# Nanobody substitutions against an Smr domain-containing protein

The target is an Smr domain-containing protein from the Terrabacteria group.

Target sequence: MYRVDLHLKGETTESALYHLKQAIALSRKQHEKVLCAIVGYGSRGGTHKIQTAVLQELAVLKEKKQVKDYIIGSDMDLFSPRYQQLKGKEWIPEEVKRAKNPGEVIIIL

Starting nanobody, numbered sequentially along the chain: DVQLQASGGGSVQAGGSLRLSCVASQNIQDFEYMGWYRQVPGSQRERVALITNVVPLIAGSVEGRFTISRDNAKNSIYLQMNNLKPEDSAVYYCRAELDGSYWGQGTQVTVSS

A model of the two together, with the target as the first chain:
């Protein structure tokens, strides 16, 4: 599993989305099943601009079948409807599932 | 023919830092990506980090401790390794992807307790 940091100091939503698409393309070429995007959580006075932009883009990519599914790390809970519906959850490392990091988005490729 | 030369390995105590360098024989902007892999005897090479012209990818096992970077003017990539642990001891290999995979000679990293 690769990790890509999309929440670097000074990073714009446009730059983060460009990096996301490049990371997805490379990870697929490497035959990875899962990619972890670090998007941050509330670190800038409660704004979630990078996370929101990334989730909106992933929704588009999922509709185009360019990613299989995705989930916010904090939703990795056995009783979460989102986690129960998640495609490819068997490919997510257990330490990532247990971490439940709200600053991460796990992308199923 | 692509040639890669890795350097910067050595011995260091746990908690220490090392910086690996890999110099390519051609302009690294031509590669689809470059990266670092490591290998302990008897095991397959494991990925450590990849970098494109745009984005670095870091293996989860070293995230927060290792950083990959590039310098196009020097035809080089680097691996900054901080807070080294004995389990990071391995031969580190540089890779470049173009019309196939090209590998450098390894550089040994040894981390003692």
């Amino acid at each position: 599993m690769y990790r890509v940091d999309l929440h670097l100091k000074g990073e714009t939503t446009e730059s983060a989305l460009y990096h996301l698409k490049q990371a997805i393309a490379l990870s697929r070429k490497q035959h990875e099943k899962v990619l972890c995007a670090i998007v941050g959580y509330g670190s800038r006075g409660g704004t979630h601009k990078i996370q929101t932009a990334v989730l909106q883009e992933l929704a588009v990519l999922k509709e185009k079948k360019q990613v299989k599914d995705y989930i916010i790390g904090s939703d990795m809970d056995l009783f979460s409807p989102r986690y129960q519906q998640l495609k490819g959850k068997e490919w997510i490392p257990e330490e990532v599932k247990r971490a439940k990091n709200p600053g991460e988005v796990i992308i199923i490729l | 023919d692509v040639q890669l030369q890795a350097s910067g390995g050595g011995s260091v105590q746990a908690g220490g830092s090392l910086r690996l360098s890999c110099v390519a024989s051609q302009n690294i902007q031509d590669f689809e990506y470059m990266g670092w892999y490591r290998q302990v005897p008897g095991s397959q090479r494991e990925r450590v980090a990849l970098i494109t012209n745009v984005v670095p990818l870091i293996a989860g096992s070293v995230e927060g401790r290792f950083t990959i970077s590039r310098d196009n003017a020097k035809n080089s990539i680097y691996l900054q390794m901080n807070n080294l642990k004995p389990e990071d001891s391995a031969v580190y290999y540089c890779r470049a992807e173009l019309d196939g995979s090209y590998w450098g000679q390894g550089t040994q990293v040894t981390v003692s307790s």

Every structure and effect described here is a computational prediction, with no experimental confirmation.

## CDR1 and CDR2 at the target's helix and strand

Problem, round 1: If Tyr33His/Thr52Phe were the only difference from the starting nanobody, would predicted binding remain the same?

Solution: No, it would decrease. In CDR1, Tyr33 rests against the target's helical Leu26 and hydrogen-bonds to Gln30, while CDR2's Thr52 only grazes Leu26. The variant cannot be placed reliably; histidine may fall short, or phenylalanine may crowd the helix. The start remains the working design, which changes only when predicted binding improves.

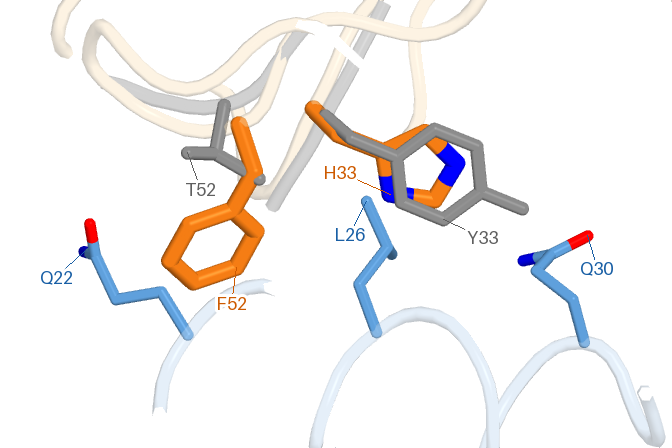
Tyr33His/Thr52Phe near target Gln22, Leu26 and Gln30, with old side chains gray, new ones orange and target residues blue. Only one of the repeated predictions is pictured each time, with dashes for its possible hydrogen bonds; the description keeps to bonds found in a majority of the models.

Problem, round 2: Could you check whether the Leu50Arg/Leu57Asp version is a better binder than the working design?

Solution: No, it is predicted to be poorer. Both CDR2 leucines touch the target's Tyr2 and Leu26; Leu50 also reaches Gln30, and Leu57 reaches Val4 and Ala23. No dependable pose emerges, plausibly because charges are costly to bury on this largely nonpolar patch between strand and helix.

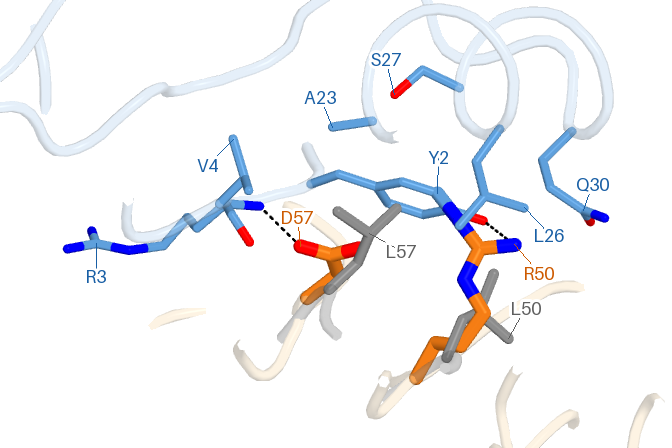
Leu50Arg/Leu57Asp with target Tyr2, Val4, Leu26 and Gln30.

Problem, round 3: What is the binding outcome of Val55Ala/Leu57Met?

Solution: A predicted reduction. CDR2's Val55 lies against the target's His19 and Gln22, and Leu57 spans strand and helix. The variant's position is uncertain. Both replacements are nonpolar, so shape may matter as well as hydrophobicity.

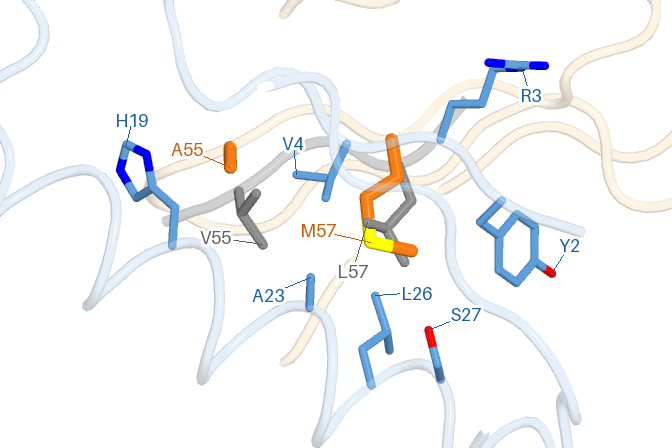
Val55Ala/Leu57Met with target Val4, His19, Ala23 and Leu26.

Problem, round 4: With Glu32Arg/Tyr33Trp as the only change, would predicted binding hold steady?

Solution: No, it would fall. The binder's Glu32, in CDR1, forms a salt bridge with the target's Lys29, which arginine would be expected to repel. Tryptophan also puts a larger ring beside target Leu26 and Gln30. Without a trustworthy pose, neither explanation can be checked.

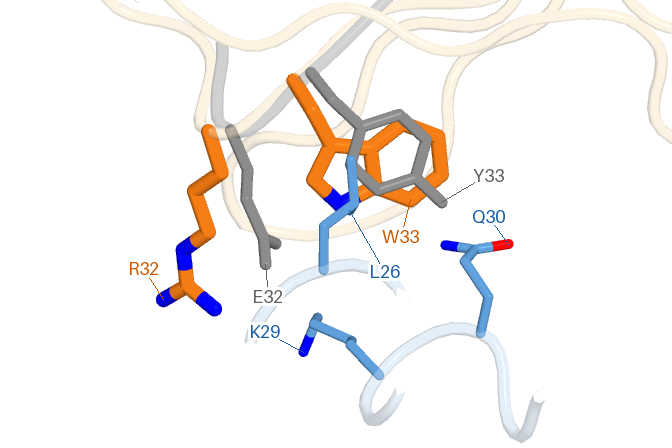
Glu32Arg/Tyr33Trp with target Leu26, Lys29 and Gln30.

Problem, round 5: Does Gln29Thr/Thr52Asp make a better binder than the working design?

Solution: Yes, a far better one by prediction, and both substitutions are carried forward. CDR1 position 29 has no steady target contact before or after. Asp52 settles against the target's Leu26, which threonine only brushed, and the binder's Val55 gains target Ala23. This suggests a better-seated CDR2, though the pair cannot be separated here.

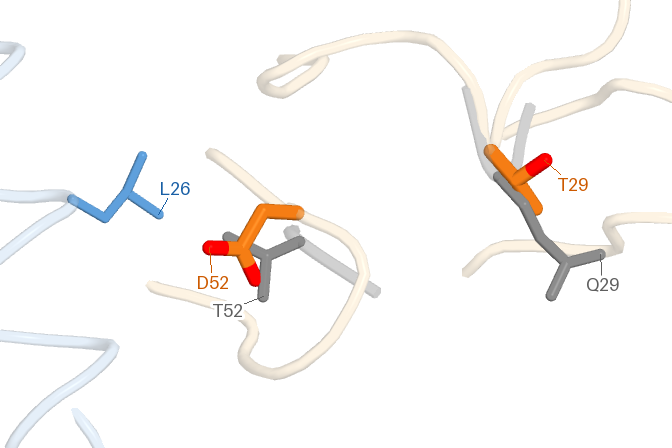
Gln29Thr/Thr52Asp with target Leu26.

Problem, round 6: How does Glu32Met/Val55Asn affect binding?

Solution: It brings a large predicted reduction, with no reliable pose. Methionine cannot form the binder's salt bridge to target Lys29. Asparagine puts a polar amide where valine fits against target His19, Gln22 and Ala23. Either could be responsible.

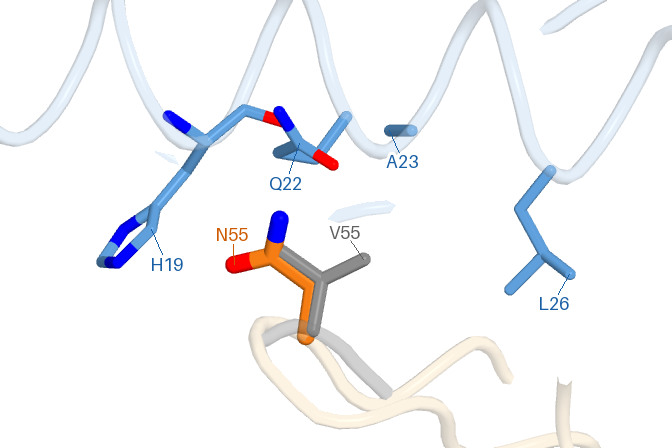
Val55Asn, laid onto the earlier design's pose, with target His19, Gln22, Ala23 and Leu26.

Problem, round 7: If only Leu50Ile/Leu57Lys were introduced, would predicted binding remain the same?

Solution: No, it would drop sharply, and the variant finds no convincing placement. Isoleucine keeps position 50 nonpolar but shifts its branch point. Lysine brings charge to where Leu57 meets the target's Tyr2, Val4, Ala23 and Leu26, making it the likelier, though unproven, cause.

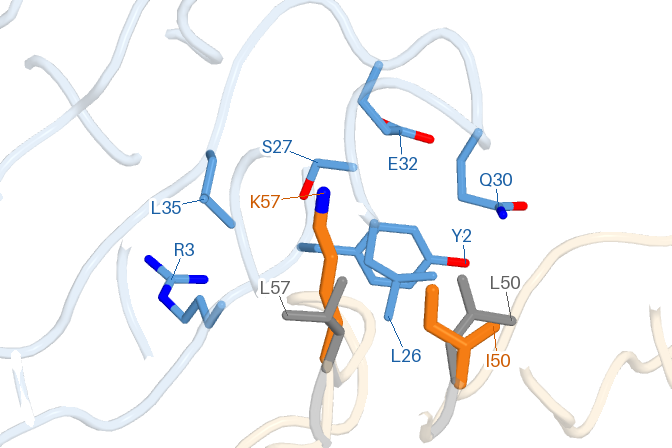
Leu50Ile/Leu57Lys, laid onto the earlier design's pose, with target Tyr2, Leu26 and Gln30.

## Loop residues in and around the contact surface

Problem, round 8: Is the Pro56Ala version a better binder than the working design?

Solution: Yes, it is predicted to be better and becomes the working design. Proline and alanine at this CDR2 position both just skim the target's Arg3 and Val4, and the binder's Asp52 loosens from target Leu26. The contacts do not explain the gain; removing proline's ring may let the loop relax.

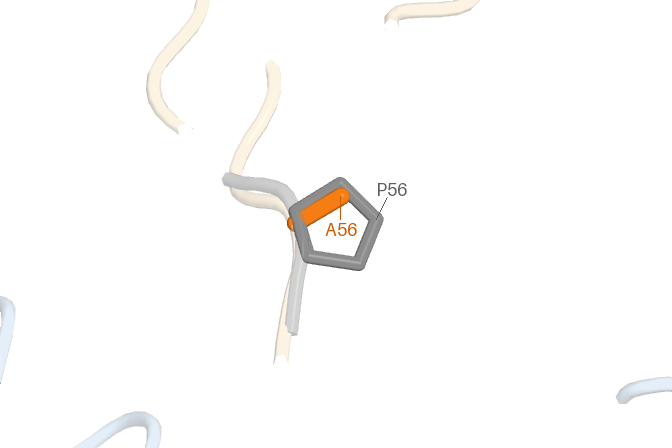
Pro56Ala, with no target residue close enough to draw.

Problem, round 9: What is the binding outcome of Phe31Met/Leu98Lys?

Solution: No meaningful predicted shift, so the pair is left behind. Neither CDR1 position 31 nor CDR3 position 98 touches the target steadily, before or after, which probably explains why even a new charge is tolerated.

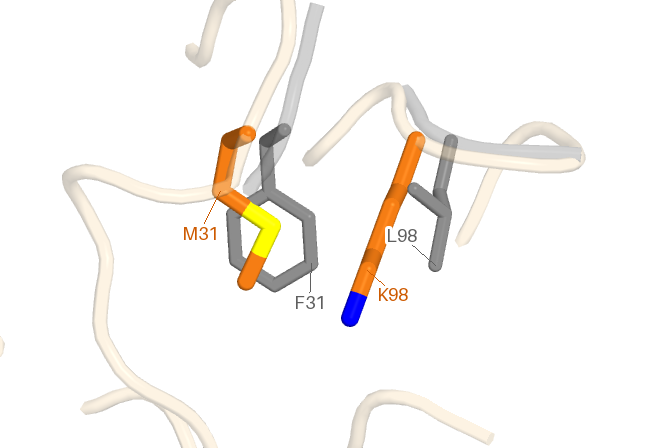
Phe31Met/Leu98Lys, with no target residue close enough to draw.

Problem, round 10: Would Leu50Lys/Val54Pro leave predicted binding unchanged?

Solution: No, it would decrease greatly. Leu50 currently contacts the target's Tyr2 and Gln30, and Val54, also in CDR2, contacts helical Tyr18 and Gln22. The variant's pose is unresolved. Lysine may be hard to accommodate, or proline may distort the loop.

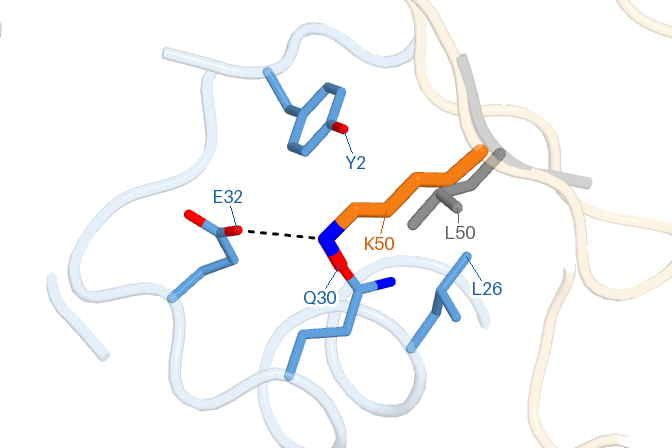
Leu50Lys with target Tyr2, Leu26, Gln30 and Glu32.

Problem, round 11: Would you expect Val55Phe to bind better than the working design?

Solution: No, it is predicted to be far poorer. Valine's fit against target His19, Gln22 and Ala23 gives way to an uncertain pose. The ring is probably too large. Alongside the paired alanine and asparagine results, this suggests a site suited to valine's size and nonpolar character.

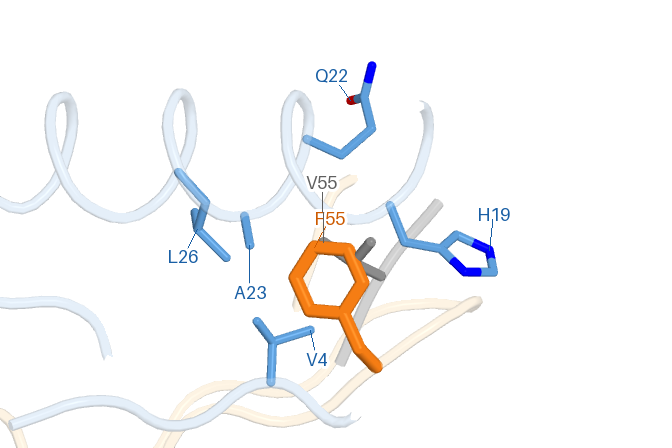
Val55Phe with target His19, Gln22, Ala23 and Leu26.

Problem, round 12: What does Tyr33Ala do to binding?

Solution: The prediction hardly shifts, and Tyr33 stays. Alanine loses the hydrogen bond to target Gln30 and most contact with it and Leu26; the salt bridge to target Lys29 also goes. However, the binder's Arg95 now hydrogen-bonds to Gln30, and its Asp52 regains Leu26, perhaps compensating. The earlier losses involving position 33 therefore seem to need more explanation than a missing tyrosine.

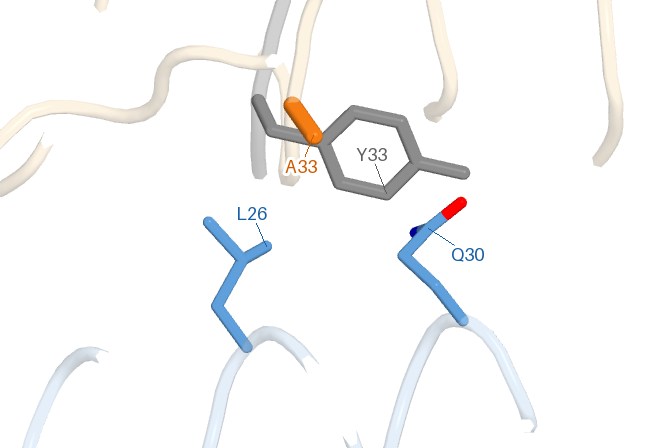
Tyr33Ala with target Leu26 and Gln30.

Problem, round 13: If Leu50Ala/Ile58Met were the only difference, would predicted binding remain the same?

Solution: Yes, roughly, so neither is kept. Ala50 makes only faint contact with target Tyr2, Leu26 and Gln30. In CDR2, Met58 retains isoleucine's backbone hydrogen bond to target Arg3, which needs no particular side chain. The binder's Tyr33 gains contact with target Lys29 but loses its bond to Gln30, and the Lys29 salt bridge disappears. Leucine's bulk at 50 appears dispensable.

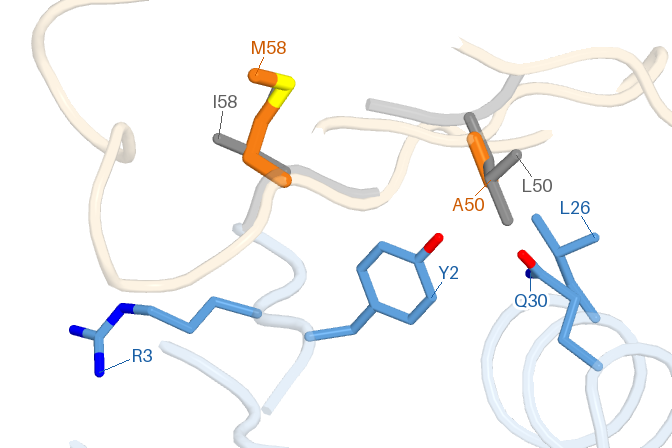
Leu50Ala/Ile58Met with target Tyr2, Arg3, Leu26 and Gln30.

## The patch around target Leu26 and its neighbours

Problem, round 14: Is the Leu57Thr version the better binder?

Solution: No, it is predicted to be much poorer and cannot be positioned reliably. Short, polar threonine presumably fails to cover the target's Tyr2, Val4, Ala23 and Leu26 as leucine does. This lone substitution shows the sensitivity of position 57 that earlier pairs only suggested.

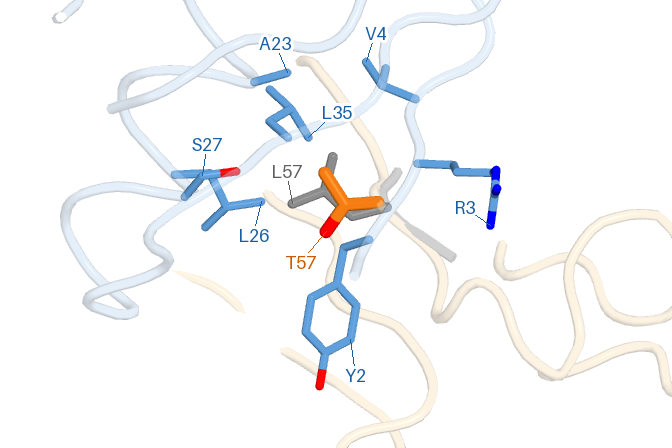
Leu57Thr with target Tyr2, Val4, Ala23 and Leu26.

Problem, round 15: What is the binding outcome of Asp52Thr?

Solution: A predicted reduction. This reverses half of round 5, so aspartate itself appears to contribute. Both residues only graze the target's Leu26 here, leaving the contacts unable to explain the preference. An effect on loop shape is possible.

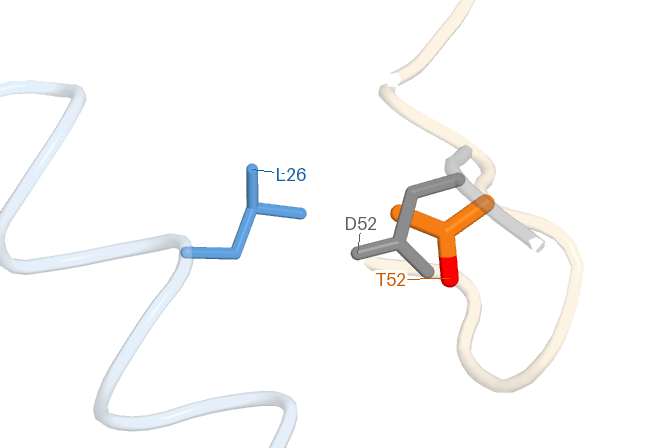
Asp52Thr with target Leu26.

Problem, round 16: Would predicted binding stay level with Tyr33Thr/Leu57Phe?

Solution: No, it would fall steeply, with no dependable pose. Threonine removes the ring beside target Leu26 and Gln30, but alanine was tolerated there. Suspicion therefore falls on Phe57, whose rigid ring may not fit leucine's space between the target's strand and helix.

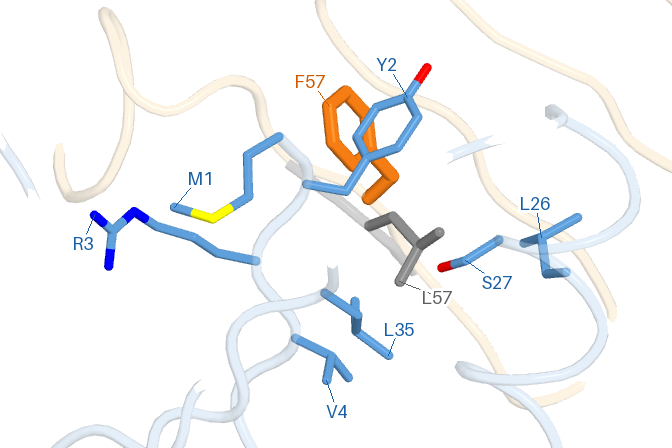
Leu57Phe, laid onto the earlier design's pose, with target Tyr2, Val4 and Leu26.

Problem, round 17: Does Leu50Arg alone give a better binder than the working design?

Solution: No, a far poorer one is predicted. Leucine's contacts with target Tyr2 and Gln30 give way to an uncertain placement. Since the alanine variant held up, the trouble is probably arginine's length and charge, a reading that also fits the lysine variant.

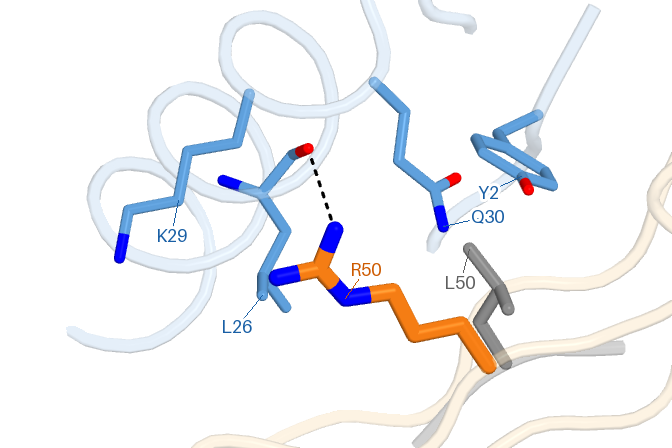
Leu50Arg with target Tyr2, Leu26, Lys29 and Gln30.

Problem, round 18: How does binding respond to Leu50Ser/Val54Tyr?

Solution: With a predicted improvement, and both are carried forward. Ser50 trades leucine's contacts for a hydrogen bond to target Gln30. Tyr54 meets target Tyr18 and Gln22 as valine did, but offers a broader surface.

The binder's framework Arg47 gains contact with Gln30 and a backbone hydrogen bond to target Tyr2, which the binder's Ala59 now touches in place of Leu57. The binder's Tyr33 loses its bond to Gln30, and its Glu32 sits less closely against target Lys29. Serine may make room for this rearrangement, but neither substitution can be credited alone.

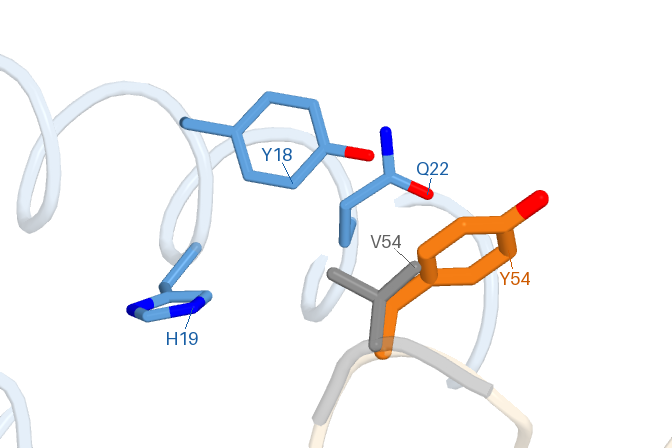
Val54Tyr with target Tyr18, His19 and Gln22.

Problem, round 19: If Tyr33Arg/Asp52Glu were the only difference from the working design, would predicted binding remain the same?

Solution: No, it would decrease greatly. Tyr33 and Asp52 both lie against the target's Leu26, with Tyr33 also touching Gln30, and the variant has no reliable pose. Arginine brings positive charge near target Lys29, while glutamate lengthens the acidic side chain. Either might upset the fit.

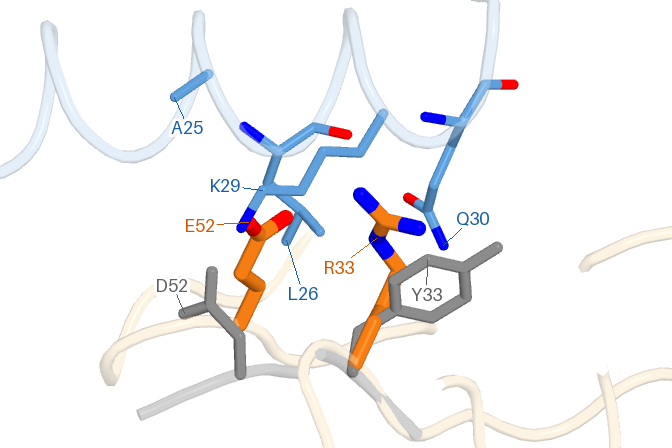
Tyr33Arg/Asp52Glu, laid onto the earlier design's pose, with target Leu26, Lys29 and Gln30.

## The whole interface

The best design comes from round 18 and carries Gln29Thr/Leu50Ser/Thr52Asp/Val54Tyr/Pro56Ala. It is predicted to bind far better than the start, with a confidently modelled interface.

Final sequence: DVQLQASGGGSVQAGGSLRLSCVASQNITDFEYMGWYRQVPGSQRERVASIDNYVALIAGSVEGRFTISRDNAKNSIYLQMNNLKPEDSAVYYCRAELDGSYWGQGTQVTVSS

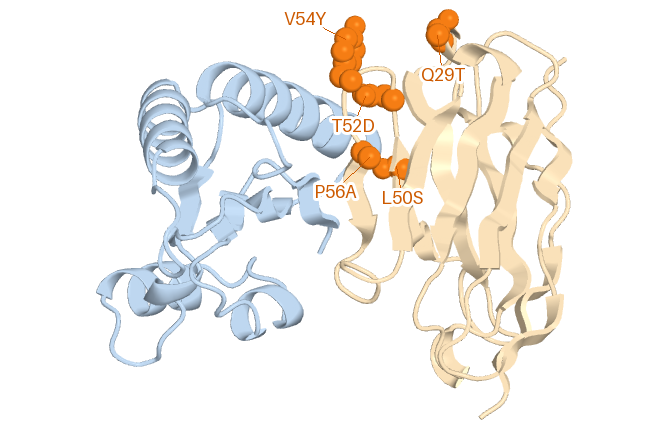
The final complex, with the target pale blue, the binder pale orange and side chains that differ from the start as orange spheres.

The predictions favor a binder whose CDR2 covers the target's helix and adjoining strand. Leucine suits position 57, against target Val4 and Leu26, and valine suits 55, against target His19, Gln22, Ala23 and Leu26. Every variant altering either fares worse, although only Leu57Thr and Val55Phe appear alone.

Around this nonpolar core, the predictions favor aspartate over threonine at 52 and alanine over proline at 56. They also favor, as a pair, a small hydrogen-bonding serine at 50, facing target Gln30, and tyrosine at 54, facing target Tyr18 and Gln22.

Along the edge, binder residues 58 and 60 make backbone hydrogen bonds with target Arg3 and Met1. The framework adds Glu63, against target Arg3 and Ile38, and Arg47, which forms a salt bridge with the target's Glu32; neither is varied here. CDR1 seems more forgiving, since some variants lose Tyr33 or the salt bridge to target Lys29 at little predicted cost.

The changes to avoid, by these predictions, are long, positively charged side chains at 50, an aromatic ring at 55, and polar, charged or differently shaped replacements for Leu57.